Changing an antibody against a Nif11 domain-containing protein

The target, a Nif11 domain-containing protein from Planctomycetaceae, possibly one domain of it: MSNGEAAAQEEMVQALYAFGAEKMRDGASSQQVQAALMEEGVDQETSEMIVSQLSEARDSQQKEAAQKNMMFGALWCIGGMERG

The starting antibody Fv: VH: EVQLQESGPSLVKPSQTLSLTCSVTGDSSYIGRESWIRKFPGNKLEYMGYIRFFGNTNYHPSLKSRISITRDTSKNQYYLQLNSVTTEDTATYYCARSISEYWGQGTSVTVSS VL: DIVLTQSPATLSVTPGDSVSLSCRASQSVNVLLHWYQQKSHESPRLLIKYADLRDSGIPSRFSGSGSGTDFTLSINSVETEDFGMYFCQQSSNGIATFGGGTKLEIK

Computed backbone of the complex, before any changes:
């Protein structure tokens, strides 16, 4: 694989992830994002992988926000109002 | 903003090759389908085929023996060749991008002796 | 080859009416079903993509539903600018096909 081919392939992969992320931000479901990727020529296995990775990234952002809220709650509990 | 414009002859004789160009301006970097679609008299649409970023193509089965879609990324152009045309190929030809989110104005092509 | 059958062929309505247009596929297309509007002497305009996702700038009176083989485009309170042809398109097996269209016309 030449350097030009490797650079073009990397650019396409980045564009595919950006495409999928944009669709998720527009409100598309995981099924719709997978369908969109497959319509653009991405095989099913790769499309599922990209959707899985994008969903994980979104969930990590949501998990981080939830962890911050739990941390605030835990601080209040540790301050003497703990429950089992 | 992405814009697509078809160009080529408006009249072609039977048995000759129809050649059209789609010029793309605006955002030049795109990974979706670059497609040719035609509308026959009577308002019937046919998706002729497409080309993707790495040059792979897919064509309507009824056209597969006589269609070719190619691309020149340095010019932001892609091309339709339809060999051995007949009067049944008389149509308005459109280039379109993505799941057809962007369409050209269309170019009317008549095949007549 | 996936055949898309649109019904009815023609809908005659008064502005303000709500209508539903049907598209039936000969085999499952999952959610890869898209709706276009085409007015006289214009290029087609994408309305709904992937069965139910409105394209940018499309008024909320347009909505889509369905998956698999049965799909519907709904227009709540038709406006005078909505008259024209409506096409469904599938893209599930590499080469798209279009339905025969539904003409929405003034009664």
């Amino acid at each position: 694989m030449s350097n030009g081919e490797a650079a073009a392939q990397e650019e396409m992969v980045q564009a595919l992830y950006a495409f999928g992320a944009e669709k998720m931000r527009d409100g598309a479901s995981s099924q719709q994002v997978q369908a969109a990727l497959m319509e653009e020529g991405v095989d099913q296995e790769t499309s599922e992988m990209i959707v899985s990775q994008l969903s994980e990234a979104r969930d990590s952002q949501q998990k981080e926000a939830a962890q911050k809220n739990m941390m605030f709650g835990a601080l209040w509990c540790i301050g003497g109002m703990e429950r089992g | 903003e992405v814009q697509l414009q078809e160009s080529g002859p408006s009249l072609v004789k039977p048995s000759q090759t129809l050649s059209l160009t789609c010029s793309v301006t605006g955002d030049s970097s795109y990974i979706g389908r670059e497609s040719w679609i035609r509308k026959f008299p009577g308002n019937k649409l046919e998706y002729m085929g497409y080309i993707r970023f790495f040059g792979n193509t897919n064509y309507h089965p009824s056209l597969k023996s006589r269609i070719s879609i190619t691309r020149d990324t340095s010019k932001n152009q892609y091309y339709l060749q339809l060999n051995s045309v007949t009067t049944e190929d008389t149509a308005t030809y459109y280039c379109a991008r993505s799941i057809s989110e962007y369409w050209g104005q269309g170019t009317s092509v008549t095949v007549s002796s | 080859d996936i055949v898309l059958t649109q019904s009815p062929a023609t809908l005659s309505v008064t502005p303000g009416d709500s209508v539903s247009l049907s598209c039936r596929a000969s085999q499952s297309v999952n959610v890869l079903l898209h709706w276009y509007q085409q007015k006289s002497h214009e290029s087609p305009r994408l309305l709904i993509k992937y069965a139910d996702l409105r394209d940018s700038g499309i008024p909320s009176r347009f909505s889509g539903s369905g998956s698999g083989t049965d799909f519907t485009l709904s227009i709540n309170s038709v406006e005078t600018e909505d008259f024209g042809m409506y096409f469904c398109q599938q893209s599930s097996n590499g080469i798209a096909t279009f339905g025969g269209g539904t003409k929405l016309e003034i009664k």

The site spans two helical stretches of the target, Ala8 to Asp26 and Gln32 to Glu40, and adjoining loop residues. It mixes hydrophobic side chains with many acidic ones. Antibody residues carry H: for heavy chain or L: for light, numbered sequentially along each chain; unprefixed residues belong to the target. All structures and binding effects here are computed, not measured, and may be mistaken. Each candidate is compared with the parent, the best design so far.

The first candidate changes L:serine 91 to glycine in CDR-L3, where the serine lies against Glu39 and hydrogen-bonds to it. This is predicted to strengthen binding, so the candidate becomes the parent. Glycine only grazes Glu39. Losing a hydrogen bond would not usually help, so perhaps the glutamate benefits from extra room.

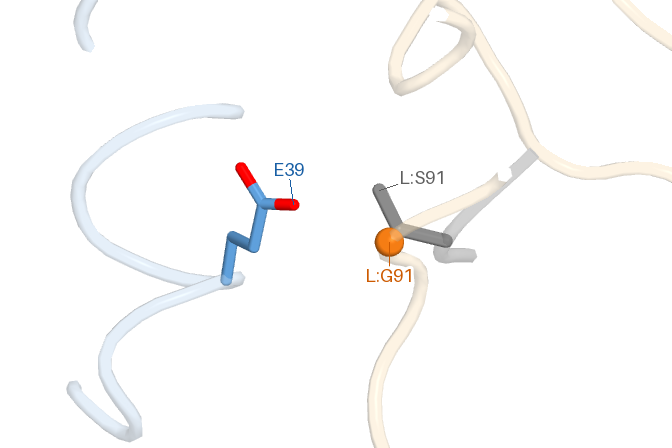
L:serine 91 to glycine beside Glu39, with the old side chain gray, the new one orange and target residues blue. These views use one predicted model apiece and draw its polar contacts as dashes; some don't hold up in repeat predictions, and the text doesn't count them.

Next, CDR-H1 takes H:isoleucine 31 to valine and H:glycine 32 to leucine. The isoleucine rests on Ala15, Leu16 and Phe19, while the glycine just brushes Glu40. The pair is predicted to strengthen binding greatly and is carried forward. H:Val31 makes no lasting contact, but H:Leu32 covers Ala15, Leu16, Phe19 and Glu40, and H:Tyr30 settles onto Ala15, Ala18 and Phe19. Although some contact with Glu39 is lost, the loop probably buries the hydrophobic patch more fully.

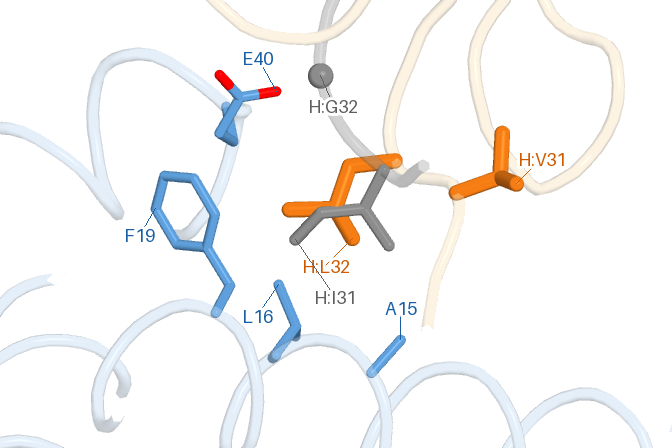
H:isoleucine 31 to valine and H:glycine 32 to leucine, with Ala15, Leu16, Phe19 and Glu40.

The third candidate combines H:isoleucine 99 to alanine in CDR-H3 with L:isoleucine 95 to proline in CDR-L3. The former isoleucine skims Glu39 and Glu40; the latter has no regular target partner. Together they are predicted to strengthen binding, and both join the parent. H:Ala99 still skims Glu40, L:Pro95 stays off the target, and H:Arg33 now leans on Glu40. Less crowding or a stiffer loop might help, but the contacts explain little.

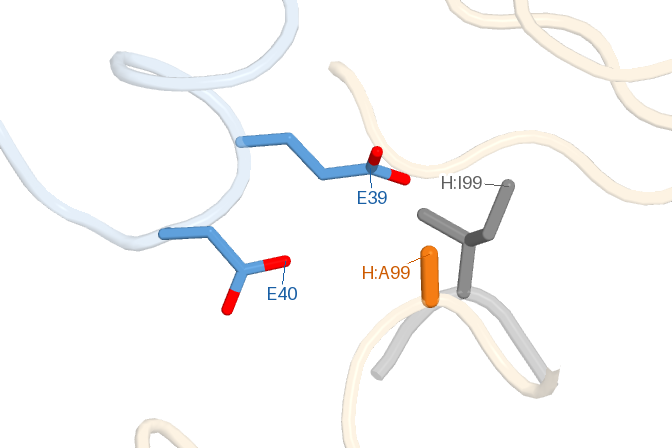
H:isoleucine 99 to alanine, with Glu39 and Glu40.

Then come H:tyrosine 30 to threonine and, in CDR-H2, H:phenylalanine 54 to glutamine. The tyrosine spans Ala15, Ala18, Phe19 and Glu22, hydrogen-bonding to the last, and the phenylalanine covers Ala8, Gln9 and Met12. Predicted binding is essentially unchanged, and the parent stays. H:Thr30 touches Ala15 and hydrogen-bonds to Glu11, while H:Gln54 keeps Met12. New polar contacts may offset the lost aromatic surface.

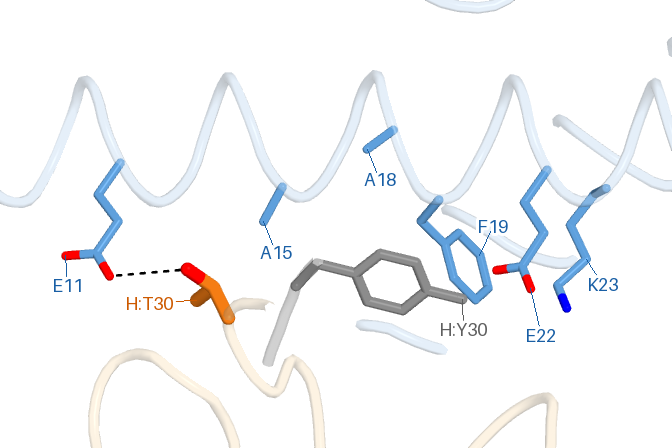
H:tyrosine 30 to threonine, with Glu11, Ala15, Ala18, Phe19 and Glu22.

Another candidate changes H:phenylalanine 53 to isoleucine and L:glutamine 89 to arginine. The ring sits against Glu11 and Met12, and the glutamine hardly reaches Glu39. This combination is predicted to weaken binding. L:Arg89 forms a salt bridge with Glu39, but H:Ile53 loses hold of the target, and H:Arg52 gives up its hydrogen bond to the Glu39 backbone. The added charge pair apparently cannot repay those losses.

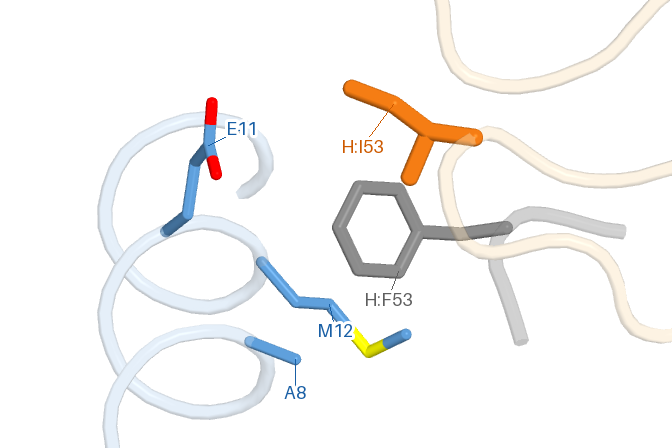
H:phenylalanine 53 to isoleucine, with Ala8, Glu11 and Met12.

The same ring on Glu11 and Met12 is replaced in H:phenylalanine 53 to leucine, alongside L:glycine 91 to aspartate at the edge of Glu39. The pair is predicted to weaken binding sharply. H:Leu53 keeps only Met12, L:Asp91 presses against Glu39, and H:Tyr30 leaves Phe19 and Glu22. Repulsion between neighboring carboxylates is a likely contributor, though the missing ring may matter too.

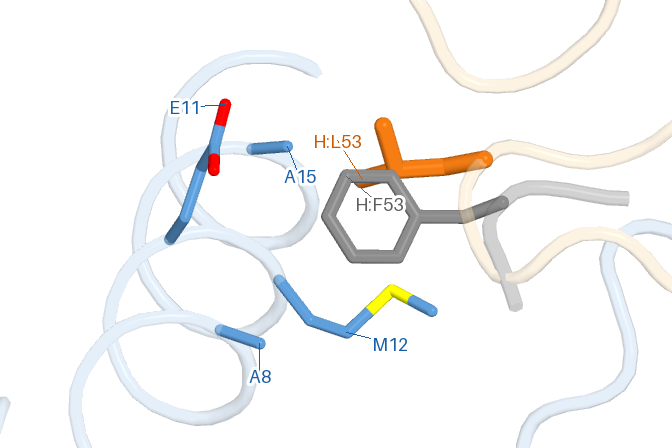
H:phenylalanine 53 to leucine, with Ala8, Glu11, Met12 and Ala15.

The seventh candidate pairs H:arginine 52 to glycine with H:alanine 99 to proline. The arginine, in CDR-H2, lies along Glu40 and hydrogen-bonds to the backbone of Glu39 and Glu40; the alanine only grazes Glu40. The changes are predicted to weaken binding. H:Pro99 reaches Phe19 and H:Arg33 picks up the Glu39 backbone, but H:Gly52 has no stable contact. An arginine suits the exposed carbonyls at a helix end, so its removal plausibly costs something.

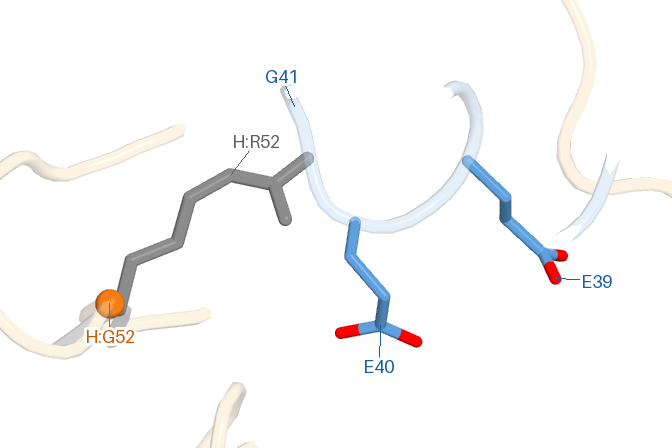
H:arginine 52 to glycine, with Glu39, Glu40 and Gly41.

Two positions now return to their starting residues: H:leucine 32 to glycine and L:glycine 91 to serine. In the parent, the leucine contacts Met12, Leu16, Phe19 and Glu40, and the glycine sits lightly by Glu39. Reverting both is predicted to weaken binding considerably. Neither replacement does more than brush the target. H:Val31 moves onto Ala15 and Phe19, while H:Tyr30 loses Ala15, Ala18 and its bond to Glu22. Valine seems a poor stand-in on this patch, although the first candidate suggests serine shares the blame.

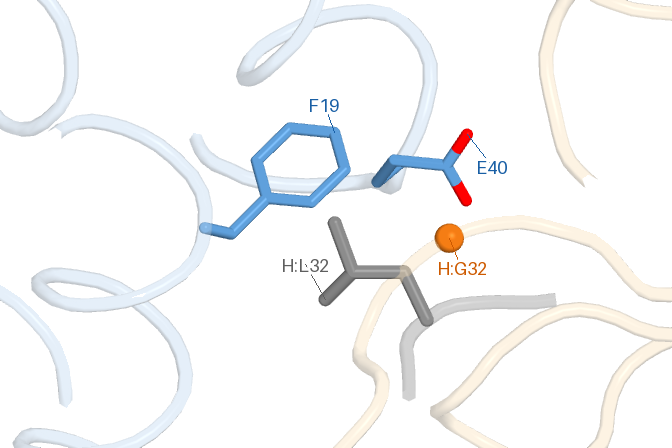
H:leucine 32 to glycine, with Phe19 and Glu40 and the old binder laid onto the new pose.

H:arginine 52 to glycine next appears with H:phenylalanine 54 to glutamine, replacing residues that hold the Glu39–Glu40 backbone and cover Ala8, Gln9 and Met12, respectively. The result is predicted to weaken binding. H:Gly52 is disengaged, H:Gln54 scarcely meets Met12, and H:Phe53 trades Glu11 for Gly41 and Val42. Since the glutamine was tolerated in the fourth candidate, suspicion falls mainly on losing the arginine.

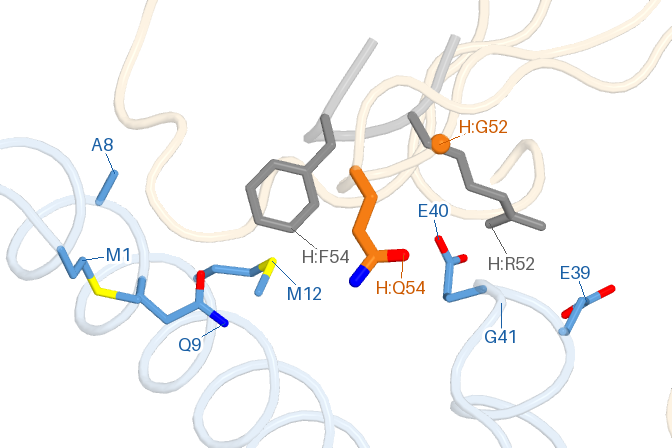
H:arginine 52 to glycine and H:phenylalanine 54 to glutamine, with Ala8, Gln9, Met12, Glu39, Glu40 and Gly41.

The tenth candidate changes L:leucine 32 to tyrosine in CDR-L1, where the leucine meets Ala35 and Glu39. This alone is predicted to weaken binding greatly. Tyrosine touches the same residues, but its neighbors rearrange: L:Tyr50 shifts toward Ala35 and Glu39, losing Lys23 and its backbone hydrogen bond to Gln32, and L:Val31 leaves Gln32. The larger ring probably disturbs the light chain's fit along this helix.

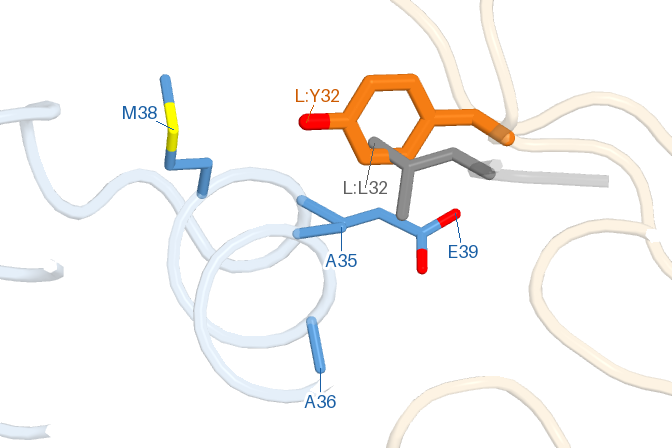
L:leucine 32 to tyrosine, with Ala35, Ala36, Met38 and Glu39.

Next are H:leucine 32 to isoleucine and L:lysine 49 to tyrosine. The leucine contacts Met12, Leu16, Phe19 and Glu40; the framework lysine forms a salt bridge with Asp26 but lies near the similarly charged Lys23. Together these are predicted to weaken binding substantially. H:Ile32 contacts just Ala15 and Glu40, and L:Tyr49 only skims Lys23 and Asp26. Isoleucine's branch near the backbone may spoil the hydrophobic fit, and the lost salt bridge may outweigh any relief from repulsion.

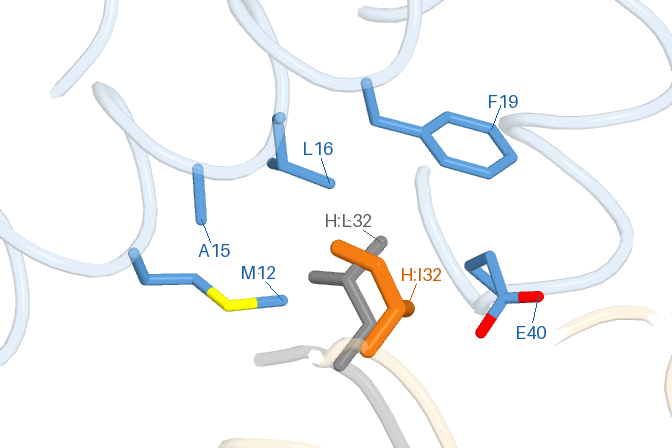
H:leucine 32 to isoleucine, with Met12, Ala15, Leu16, Phe19 and Glu40.

H:tyrosine 30 to proline is then combined with H:arginine 52 to glycine. The tyrosine stretches from Ala15 to Glu22, and the arginine grips the Glu39–Glu40 backbone. This candidate is predicted to weaken binding. H:Pro30 retains only Ala15, H:Gly52 has no partner, and H:Arg33 loses its salt bridge with Glu40. Every candidate lacking H:Arg52 shows a similar decline, so the proline need not be responsible.

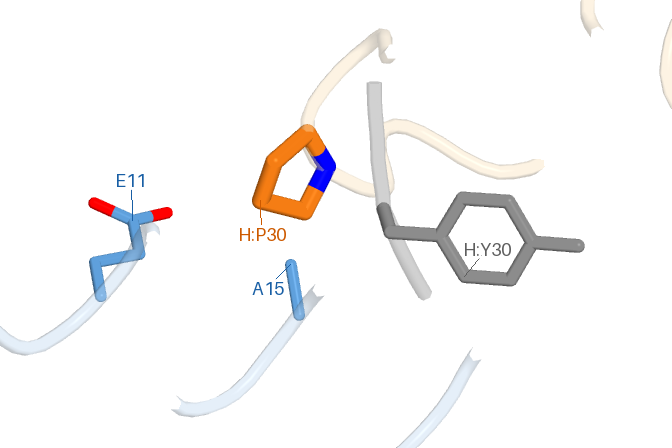
H:tyrosine 30 to proline, with Glu11 and Ala15 and the old binder laid onto the new pose.

The thirteenth candidate makes H:glutamate 101 to aspartate in CDR-H3 and L:glycine 91 to tryptophan. The glutamate has no consistent contact in the parent, and the glycine grazes Glu39. They are predicted to weaken binding severely. H:Asp101 pairs with Lys23 but also approaches the negative Glu22 and Asp26. L:Trp91 adds little contact, and L:His34 loses its hydrogen bond to Glu39. Repulsion, crowding or both could be the cause.

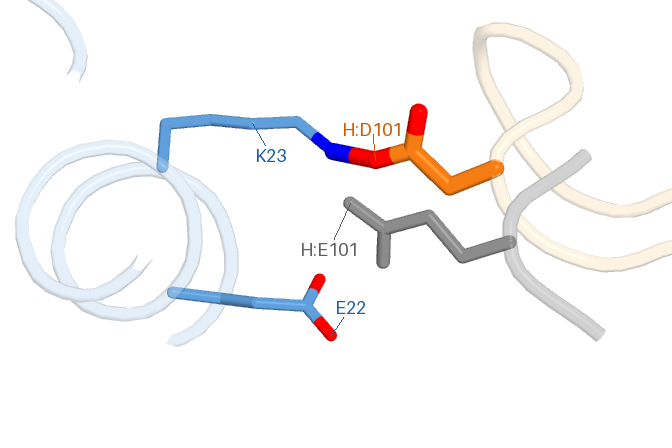
H:glutamate 101 to aspartate, with Glu22 and Lys23.

In CDR-L2, L:leucine 53 to alanine replaces a side chain resting on Asp26, Gly27 and Ala28. It is predicted to weaken binding a great deal. Alanine makes no lasting contact, L:Lys49 no longer lies against Asp26, and even H:Tyr30 slips from Phe19 and Glu22. The leucine's hold on this turn probably steadies the wider interface.

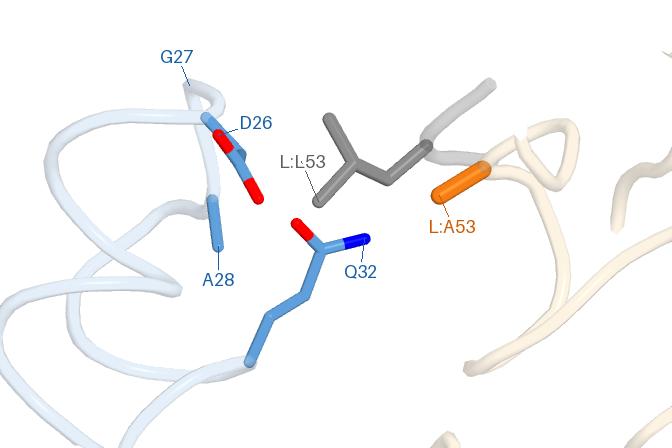
L:leucine 53 to alanine, with Asp26, Gly27, Ala28 and Gln32.

Another pairing is H:tyrosine 30 to glycine with L:tyrosine 50 to histidine. H:Tyr30 covers Ala15, Ala18, Phe19 and Glu22; L:Tyr50 touches Lys23, Gln32 and Ala36 and has a backbone hydrogen bond to Gln32. The two changes are predicted to weaken binding strongly. H:Gly30 merely brushes the helix. L:His50 keeps Gln32 and Ala36 and hydrogen-bonds to Glu39 but loses Lys23, while L:Lys49 and L:Leu53 ease off Asp26. Lost packing on both chains is a likely cause, though their shares cannot be separated.

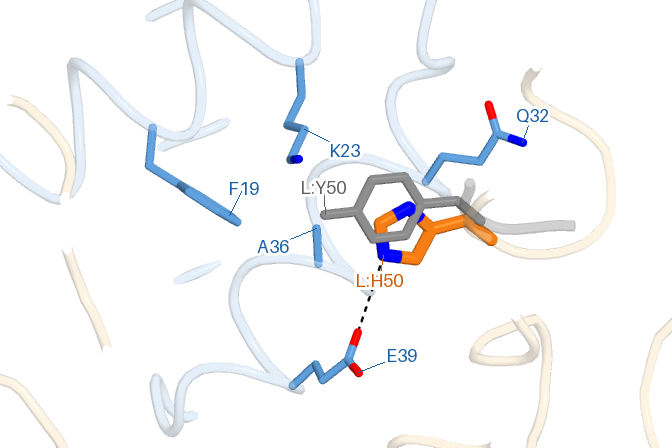
L:tyrosine 50 to histidine, with Phe19, Lys23, Gln32, Ala36 and Glu39.

The best design overall is the third candidate, carrying H:Val31, H:Leu32, H:Ala99, L:Gly91 and L:Pro95. Its interface is modelled with confidence, and it is predicted to bind far more strongly than the starting antibody.

Its sequence: VH: EVQLQESGPSLVKPSQTLSLTCSVTGDSSYVLRESWIRKFPGNKLEYMGYIRFFGNTNYHPSLKSRISITRDTSKNQYYLQLNSVTTEDTATYYCARSASEYWGQGTSVTVSS VL: DIVLTQSPATLSVTPGDSVSLSCRASQSVNVLLHWYQQKSHESPRLLIKYADLRDSGIPSRFSGSGSGTDFTLSINSVETEDFGMYFCQQGSNGPATFGGGTKLEIK

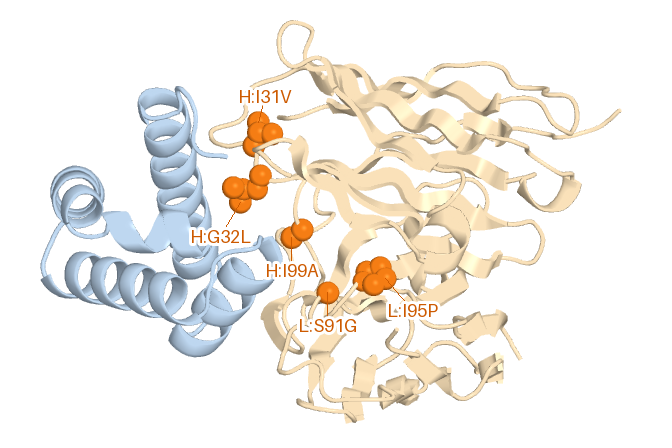
The final complex, with the target pale blue, the binder pale orange and side chains that differ from the start as orange spheres.

For this target, the predictions favor hydrophobic cover over Met12, Leu16 and Phe19, supplied by H:Leu32 with H:Phe53 alongside on Met12. H:Tyr30 and H:Phe54 extend that cover, though threonine and glutamine together are tolerated there. At Glu39 and Glu40, the favored designs keep the positive H:Arg33 and H:Arg52, the hydrogen bond from L:His34, and room at L:Gly91. They also keep L:Leu32 on Ala35, L:Tyr50 on Gln32 and Ala36, L:Lys49 by Asp26, and L:Leu53 on the turn.

The clearest changes to avoid, each tested alone, are enlarging L:Leu32 to tyrosine and trimming L:Leu53 to alanine. With less certainty, because they come in pairs, the predictions also disfavor removing H:Arg52, replacing H:Leu32 or H:Phe53, putting bulk at L:91, and placing acidic side chains close to Glu22, Asp26 or Glu39.